The starting design is a 65-residue minibinder that rests two helices and the loop between them against ClpS, the ATP-dependent Clp protease adapter protein of Syntrophus aciditrophicus. All structures and binding effects here are computed, not measured in a laboratory.

Target sequence: MQNETDVIKNFDQELNIEWEDKVMEPRMYRVILHNDHYTTMDFVVQILMTIFHKPAAQATRIMLDVHRKGQGVCGVYTYDIASTKIAQVHFMARQNEYPLRCSMDEV

Starting binder: QRIIFGNEEITEEELRAIERLAELDIGFSPEELEEIVRDAKKPNHFFFPSALEFLEFLIRVAENQ

Structure prediction before any mutation:
Amino acid sequence: MQNETDVIKNFDQELNIEWEDKVMEPRMYRVILHNDHYTTMDFVVQILMTIFHKPAAQATRIMLDVHRKGQGVCGVYTYDIASTKIAQVHFMARQNEYPLRCSMDEV
Amino acid sequence: QRIIFGNEEITEEELRAIERLAELDIGFSPEELEEIVRDAKKPNHFFFPSALEFLEFLIRVAENQ
Repeated sequence: MQNETDVIKNFDQELNIEWEDKVMEPRMYRVILHNDHYTTMDFVVQILMTIFHKPAAQATRIMLDVHRKGQGVCGVYTYDIASTKIAQVHFMARQNEYPLRCSMDEV
Repeated sequence: QRIIFGNEEITEEELRAIERLAELDIGFSPEELEEIVRDAKKPNHFFFPSALEFLEFLIRVAENQ
């Protein structure tokens, strides 16, 4: 008469495993800048230095990736942080009348 | 005198700016800076007021470090 007890123990054990996995491994997102024909190169470098905290040389290399390849990765963050940085980019860009677009995708 | 690399010409003013940036040692090699200038002169790229203006922006950033 131990089948029901065994099922309950396996269920609890499996739930605990899934809870630990979910807590210990949050989903991460790449934040991506996209090329356009109106945003200036110096503004993009400024965004990368101020919002994404990149040193000037690295900010310039990321900007060149956007320029050369159509897009470039700004960093990898949790969902809430990535979402905040995207909003900050869009706010600053629109204040300066630039159409610069920033997005995220799951790593 | 102008120096030609591939299809794009690098001016003497641009070379001087590249040398100033290399002296400021912010992590760019002269070769990387030449690539930036050549990219700035190609069609189909980000809006670019001029390669020299961008180098001067980088010099100002480097001088404020």

From the binder's loop, Phe46 lies against target Asn35, Asp36, Val44 and Val66. Binder helix 3 sets Phe54, Phe57 and Val61 on a largely nonpolar patch including target Met41, Val45 and Met49. On helix 2, Glu32 and Asp39 form salt bridges with target Arg61 and Arg68, respectively. Each mutant is made from the baseline, the best design so far.

## Mutant 1

Should F47Y and F48W go into affinity maturation?

Prediction: Optional; binding seems unaffected, and the baseline stays. In the binder's loop, Tyr47 trades packing against target Tyr38 and Thr40 for backbone hydrogen bonds with Thr39 and Met41. Binder Trp48 reaches target Thr40, Met41 and Asp42, whereas Phe48 has no steady partner. Extra contacts need not mean a better design.

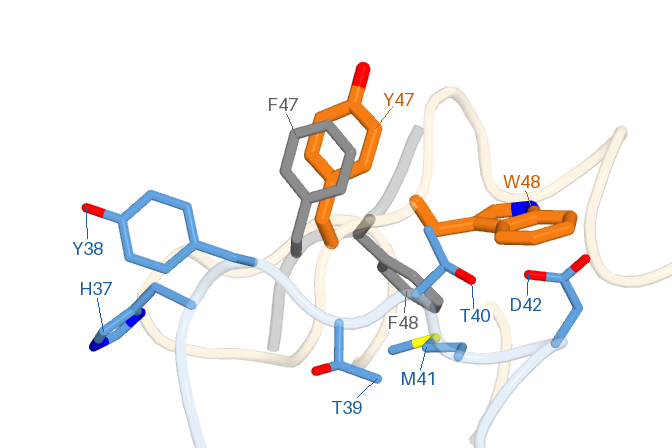
F47Y and F48W near target Tyr38 to Asp42, with old side chains gray, new ones orange and target residues blue. Throughout, dashed lines are the polar contacts of just the one model drawn; some don't hold up in repeat predictions, and the text doesn't count them.

## Mutant 2

Would E32D, I36W and F57W hurt the binder's grip?

Prediction: Yes, they would weaken it greatly. No reliable pose emerges. The shorter aspartate may miss target Arg61, and the tryptophans may crowd the helical contacts with target Leu64, Asp42 and Val45, but the effects cannot be separated.

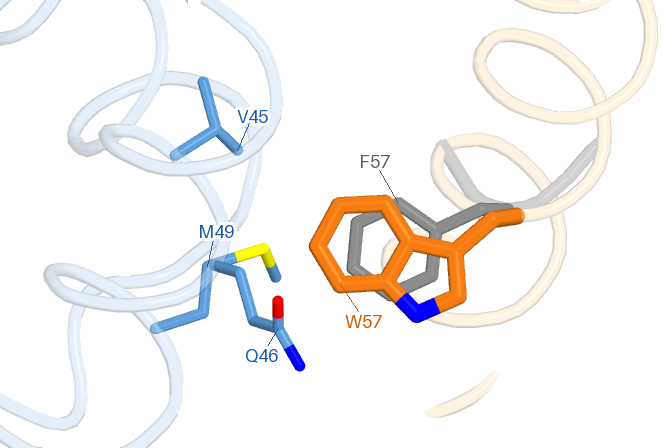
F57W near target Val45, Gln46 and Met49, with the old binder laid onto the new pose.

## Mutant 3

What verdict describes the binding consequence of D39A with F47R?

Prediction: None. The baseline stays. Binder Ala39 gives up the salt bridge to target Arg68, while Arg47 hydrogen-bonds to the backbone of target Tyr38, Thr39 and Met41. Loss and gain may cancel, or both may matter little.

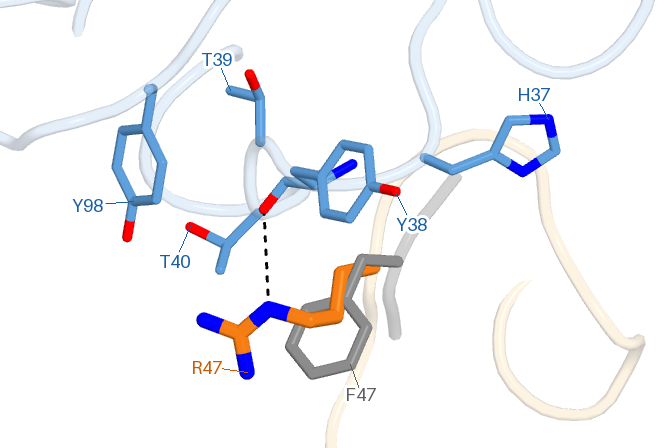
F47R near target His37, Tyr38 and Thr39.

## Mutant 4

Can D39E out-bind the baseline?

Prediction: No, it ties and is not kept. The longer acid preserves the salt bridge to target Arg68 and touches Leu64, which binder Ile36 stops contacting. Either acid seems to suit this spot.

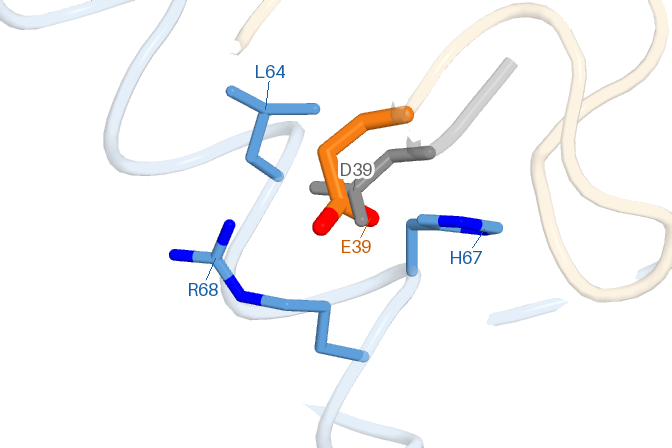
D39E beside target Leu64, His67 and Arg68.

## Mutant 5

Should F46V and F57Y be carried forward?

Prediction: No; they seem to undermine binding. The binder's placement becomes uncertain. Valine probably underfills the space binder Phe46 occupies near target Val44 and Val66, though the added hydroxyl at binder position 57 could also contribute.

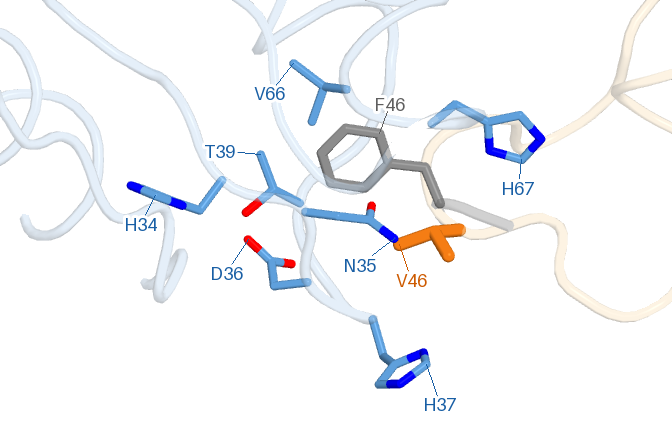
F46V near target Asn35, Asp36, Val66 and His67.

## Mutant 6

Would G27L with V61D loosen the binder's hold?

Prediction: No, binding should hold steady, so the baseline stands. Binder Leu27 keeps glycine's backbone hydrogen bond to target Arg61. On helix 3, Asp61 exchanges valine's contact with target Met49 for a hydrogen bond to the Ala56 backbone. The pose differs, so this says little about aspartate in the original arrangement.

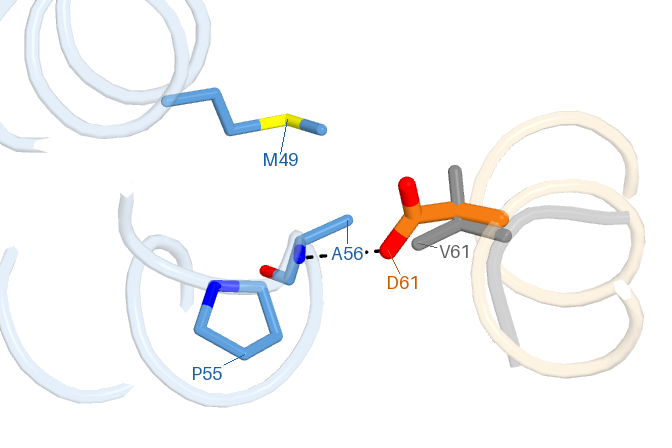
V61D near target Met49, Pro55 and Ala56, with the old binder overlaid on the new pose.

## Mutant 7

What does H45G mean for binding?

Prediction: Improvement. This becomes the baseline. The binder's loop loses histidine's packing against target His67, but neighbouring binder Phe46 gains backbone hydrogen bonds to target Asn35 and Asp36. Glycine's small size and flexibility plausibly let the loop settle closer.

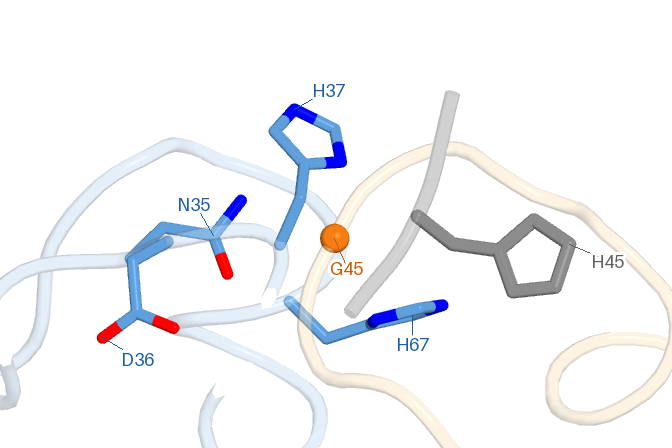
H45G beside target Asn35, Asp36, His37 and His67.

## Mutant 8

Can G27D, F54S and F57Y together beat the baseline?

Prediction: No, they fall far short. There is no dependable pose to inspect. Binder Phe54 normally spans target Met41, Asp42, Val45, Thr60 and Met63, and small, polar serine is unlikely to replace that packing. The other substitutions may share the blame.

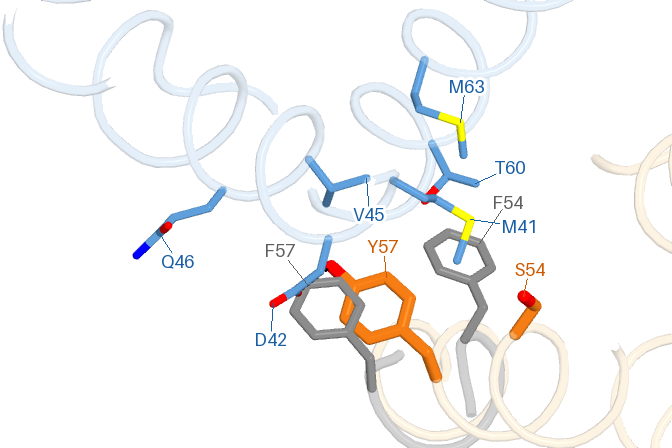
F54S and F57Y near target Met41, Val45, Gln46 and Met63.

## Mutant 9

Does F47K belong in affinity maturation?

Prediction: No; on its own it seems to weaken binding. Like Phe47 in the current baseline, binder Lys47 forms backbone hydrogen bonds with target Thr39 and Met41, and it also leans on Tyr38 and Thr40. These contacts do not explain the decline.

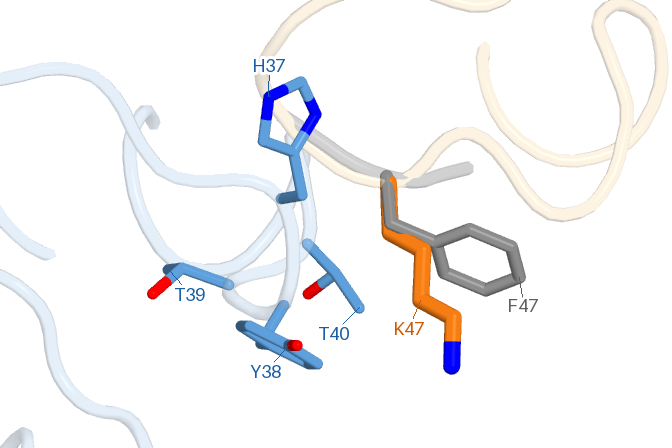
F47K beside target His37 to Thr40.

## Mutant 10

Would G27Q, F47S and F48K hurt the grip on ClpS?

Prediction: Yes, they would weaken it. Binder positions 27 and 47 keep their backbone hydrogen bonds. Binder Lys48 still touches target Met41 but loses Asp42, despite their opposite charges. Binder Ile36 and Phe54 also lose contact with target Leu64 and Thr60, respectively, which may contribute.

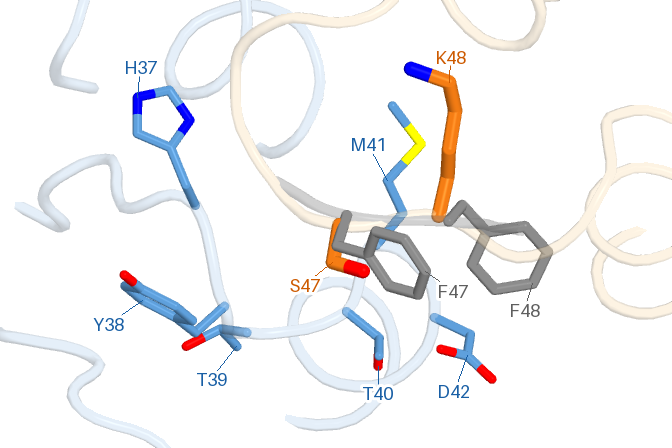
F47S and F48K near target Tyr38, Thr40, Met41 and Asp42.

## Mutant 11

Which word sums up the binding effect of A40I, N44I and F47K?

Prediction: Improvement. All three enter the baseline. On binder helix 2, Ile40 rests against target Met41, which alanine only grazes. Binder Ile44 keeps its backbone bond to target Asn35 and adds packing against His67, which also gains a hydrogen bond with binder Lys42's backbone. Since F47K alone fares worse, the isoleucines' nonpolar contacts probably supply the gain, though neither is tested separately.

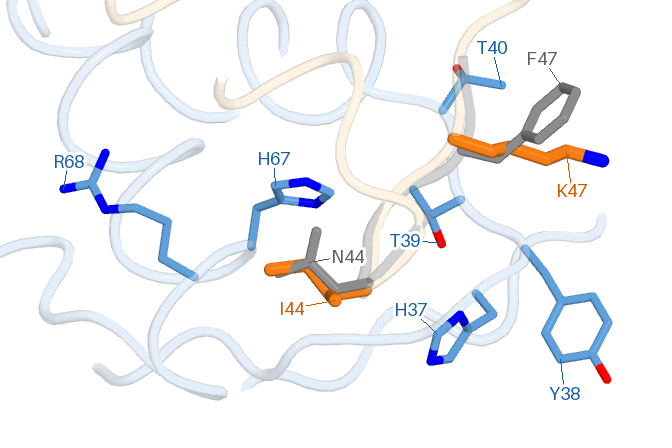
F47K and N44I near target Tyr38, Thr39 and His67.

## Mutant 12

Can F48Q with V61I out-bind the baseline?

Prediction: Yes, it can, and both are kept. Binder Gln48 retains contact with target Met41 and hydrogen-bonds to the Met41 and Asp42 backbone, which a phenyl ring cannot do. Binder Ile61 meets target Met49 as valine does. The new bonds are a plausible cause, but isoleucine's extra bulk may help too.

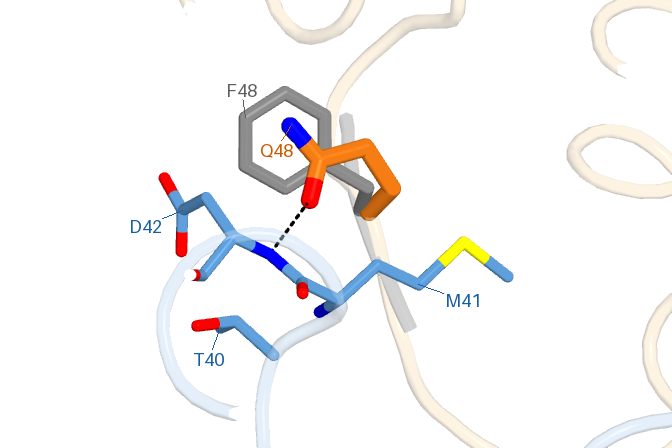
F48Q beside target Thr40, Met41 and Asp42.

## Mutant 13

Should D39A, I44G and F57S be adopted?

Prediction: No; they seem to erode binding. Binder Ala39 loses the salt bridge to target Arg68, Gly44 the packing against target His67, and Ser57 the contacts with target Val45 and Gln46. Because D39A is tolerated in mutant 3, the other two are likelier causes.

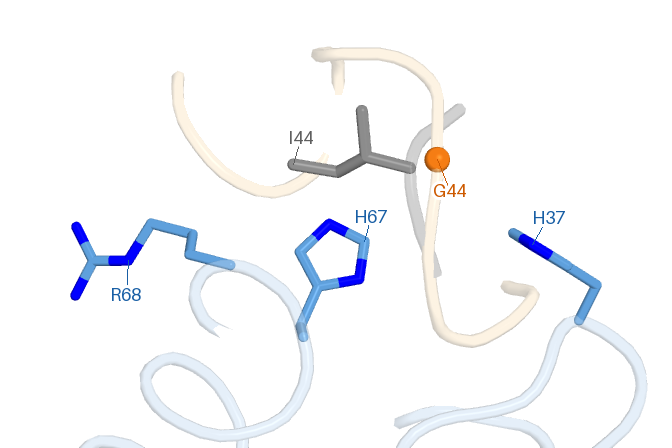
I44G near target His37, His67 and Arg68.

## Mutant 14

Would G45Y with K47S impair the binder's hold?

Prediction: Yes, severely, and the baseline is unchanged. The binder cannot be placed with confidence. Tyrosine may crowd the loop where glycine skims target Asn35 to His37, while serine may forfeit lysine's packing against target His37 and Tyr38.

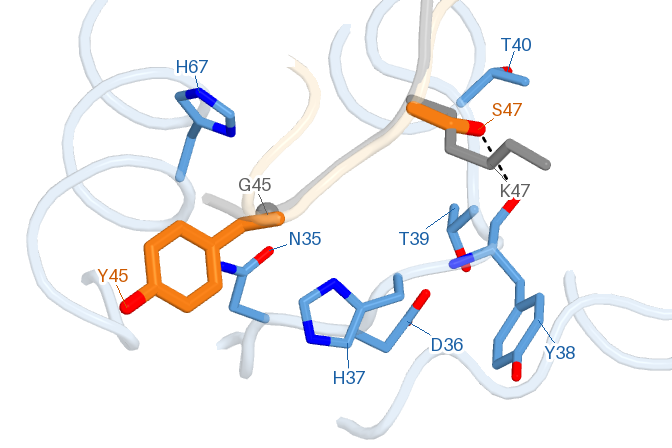
G45Y and K47S near target Asn35 to Thr40 and His67.

## The final design

The best design is mutant 12: QRIIFGNEEITEEELRAIERLAELDIGFSPEELEEIVRDIKKPIGFKQPSALEFLEFLIRIAENQ

It carries A40I, N44I, H45G, F47K, F48Q and V61I. It is predicted to bind far better than the start, with a confidently modelled interface.

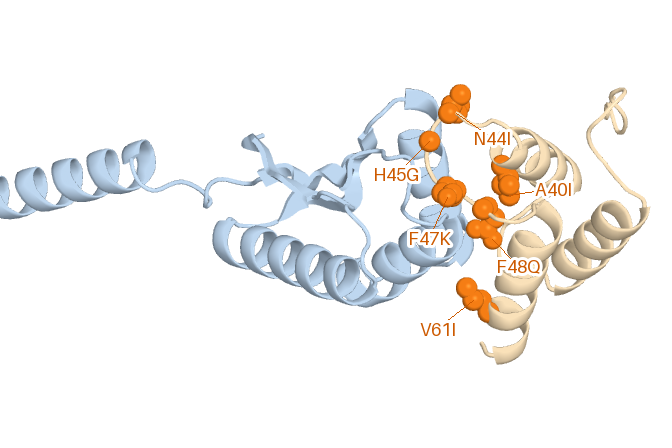
The final complex, with the target pale blue, the binder pale orange and side chains that differ from the start as orange spheres.

## What ClpS wants from a binder

The predictions favor a close-fitting binder loop, with Phe46 nestled among target Met41, Val44, Met63, Val66 and Leu100, and backbone hydrogen bonds to target Asn35, Asp36, Thr39, Met41 and His67. Glycine at binder position 45 is the only gain shown in isolation. Nonpolar Ile40 and Ile44, and hydrogen-bonding Gln48 alongside Ile61, are favored in combination. Binder position 47 makes its backbone bonds with several different side chains, and lysine there is no advantage alone.

On the binder's helices, the predictions favor keeping aromatic Phe54 and Phe57 around target Val45. Acids at binder positions 32 and 39 complement the target's arginines, though the one at 39 appears dispensable in one combination. Avoid shrinking binder Phe46 or Phe54, replacing Phe57, or adding bulk at position 45, bearing in mind that these warnings rest mostly on mutants with several substitutions.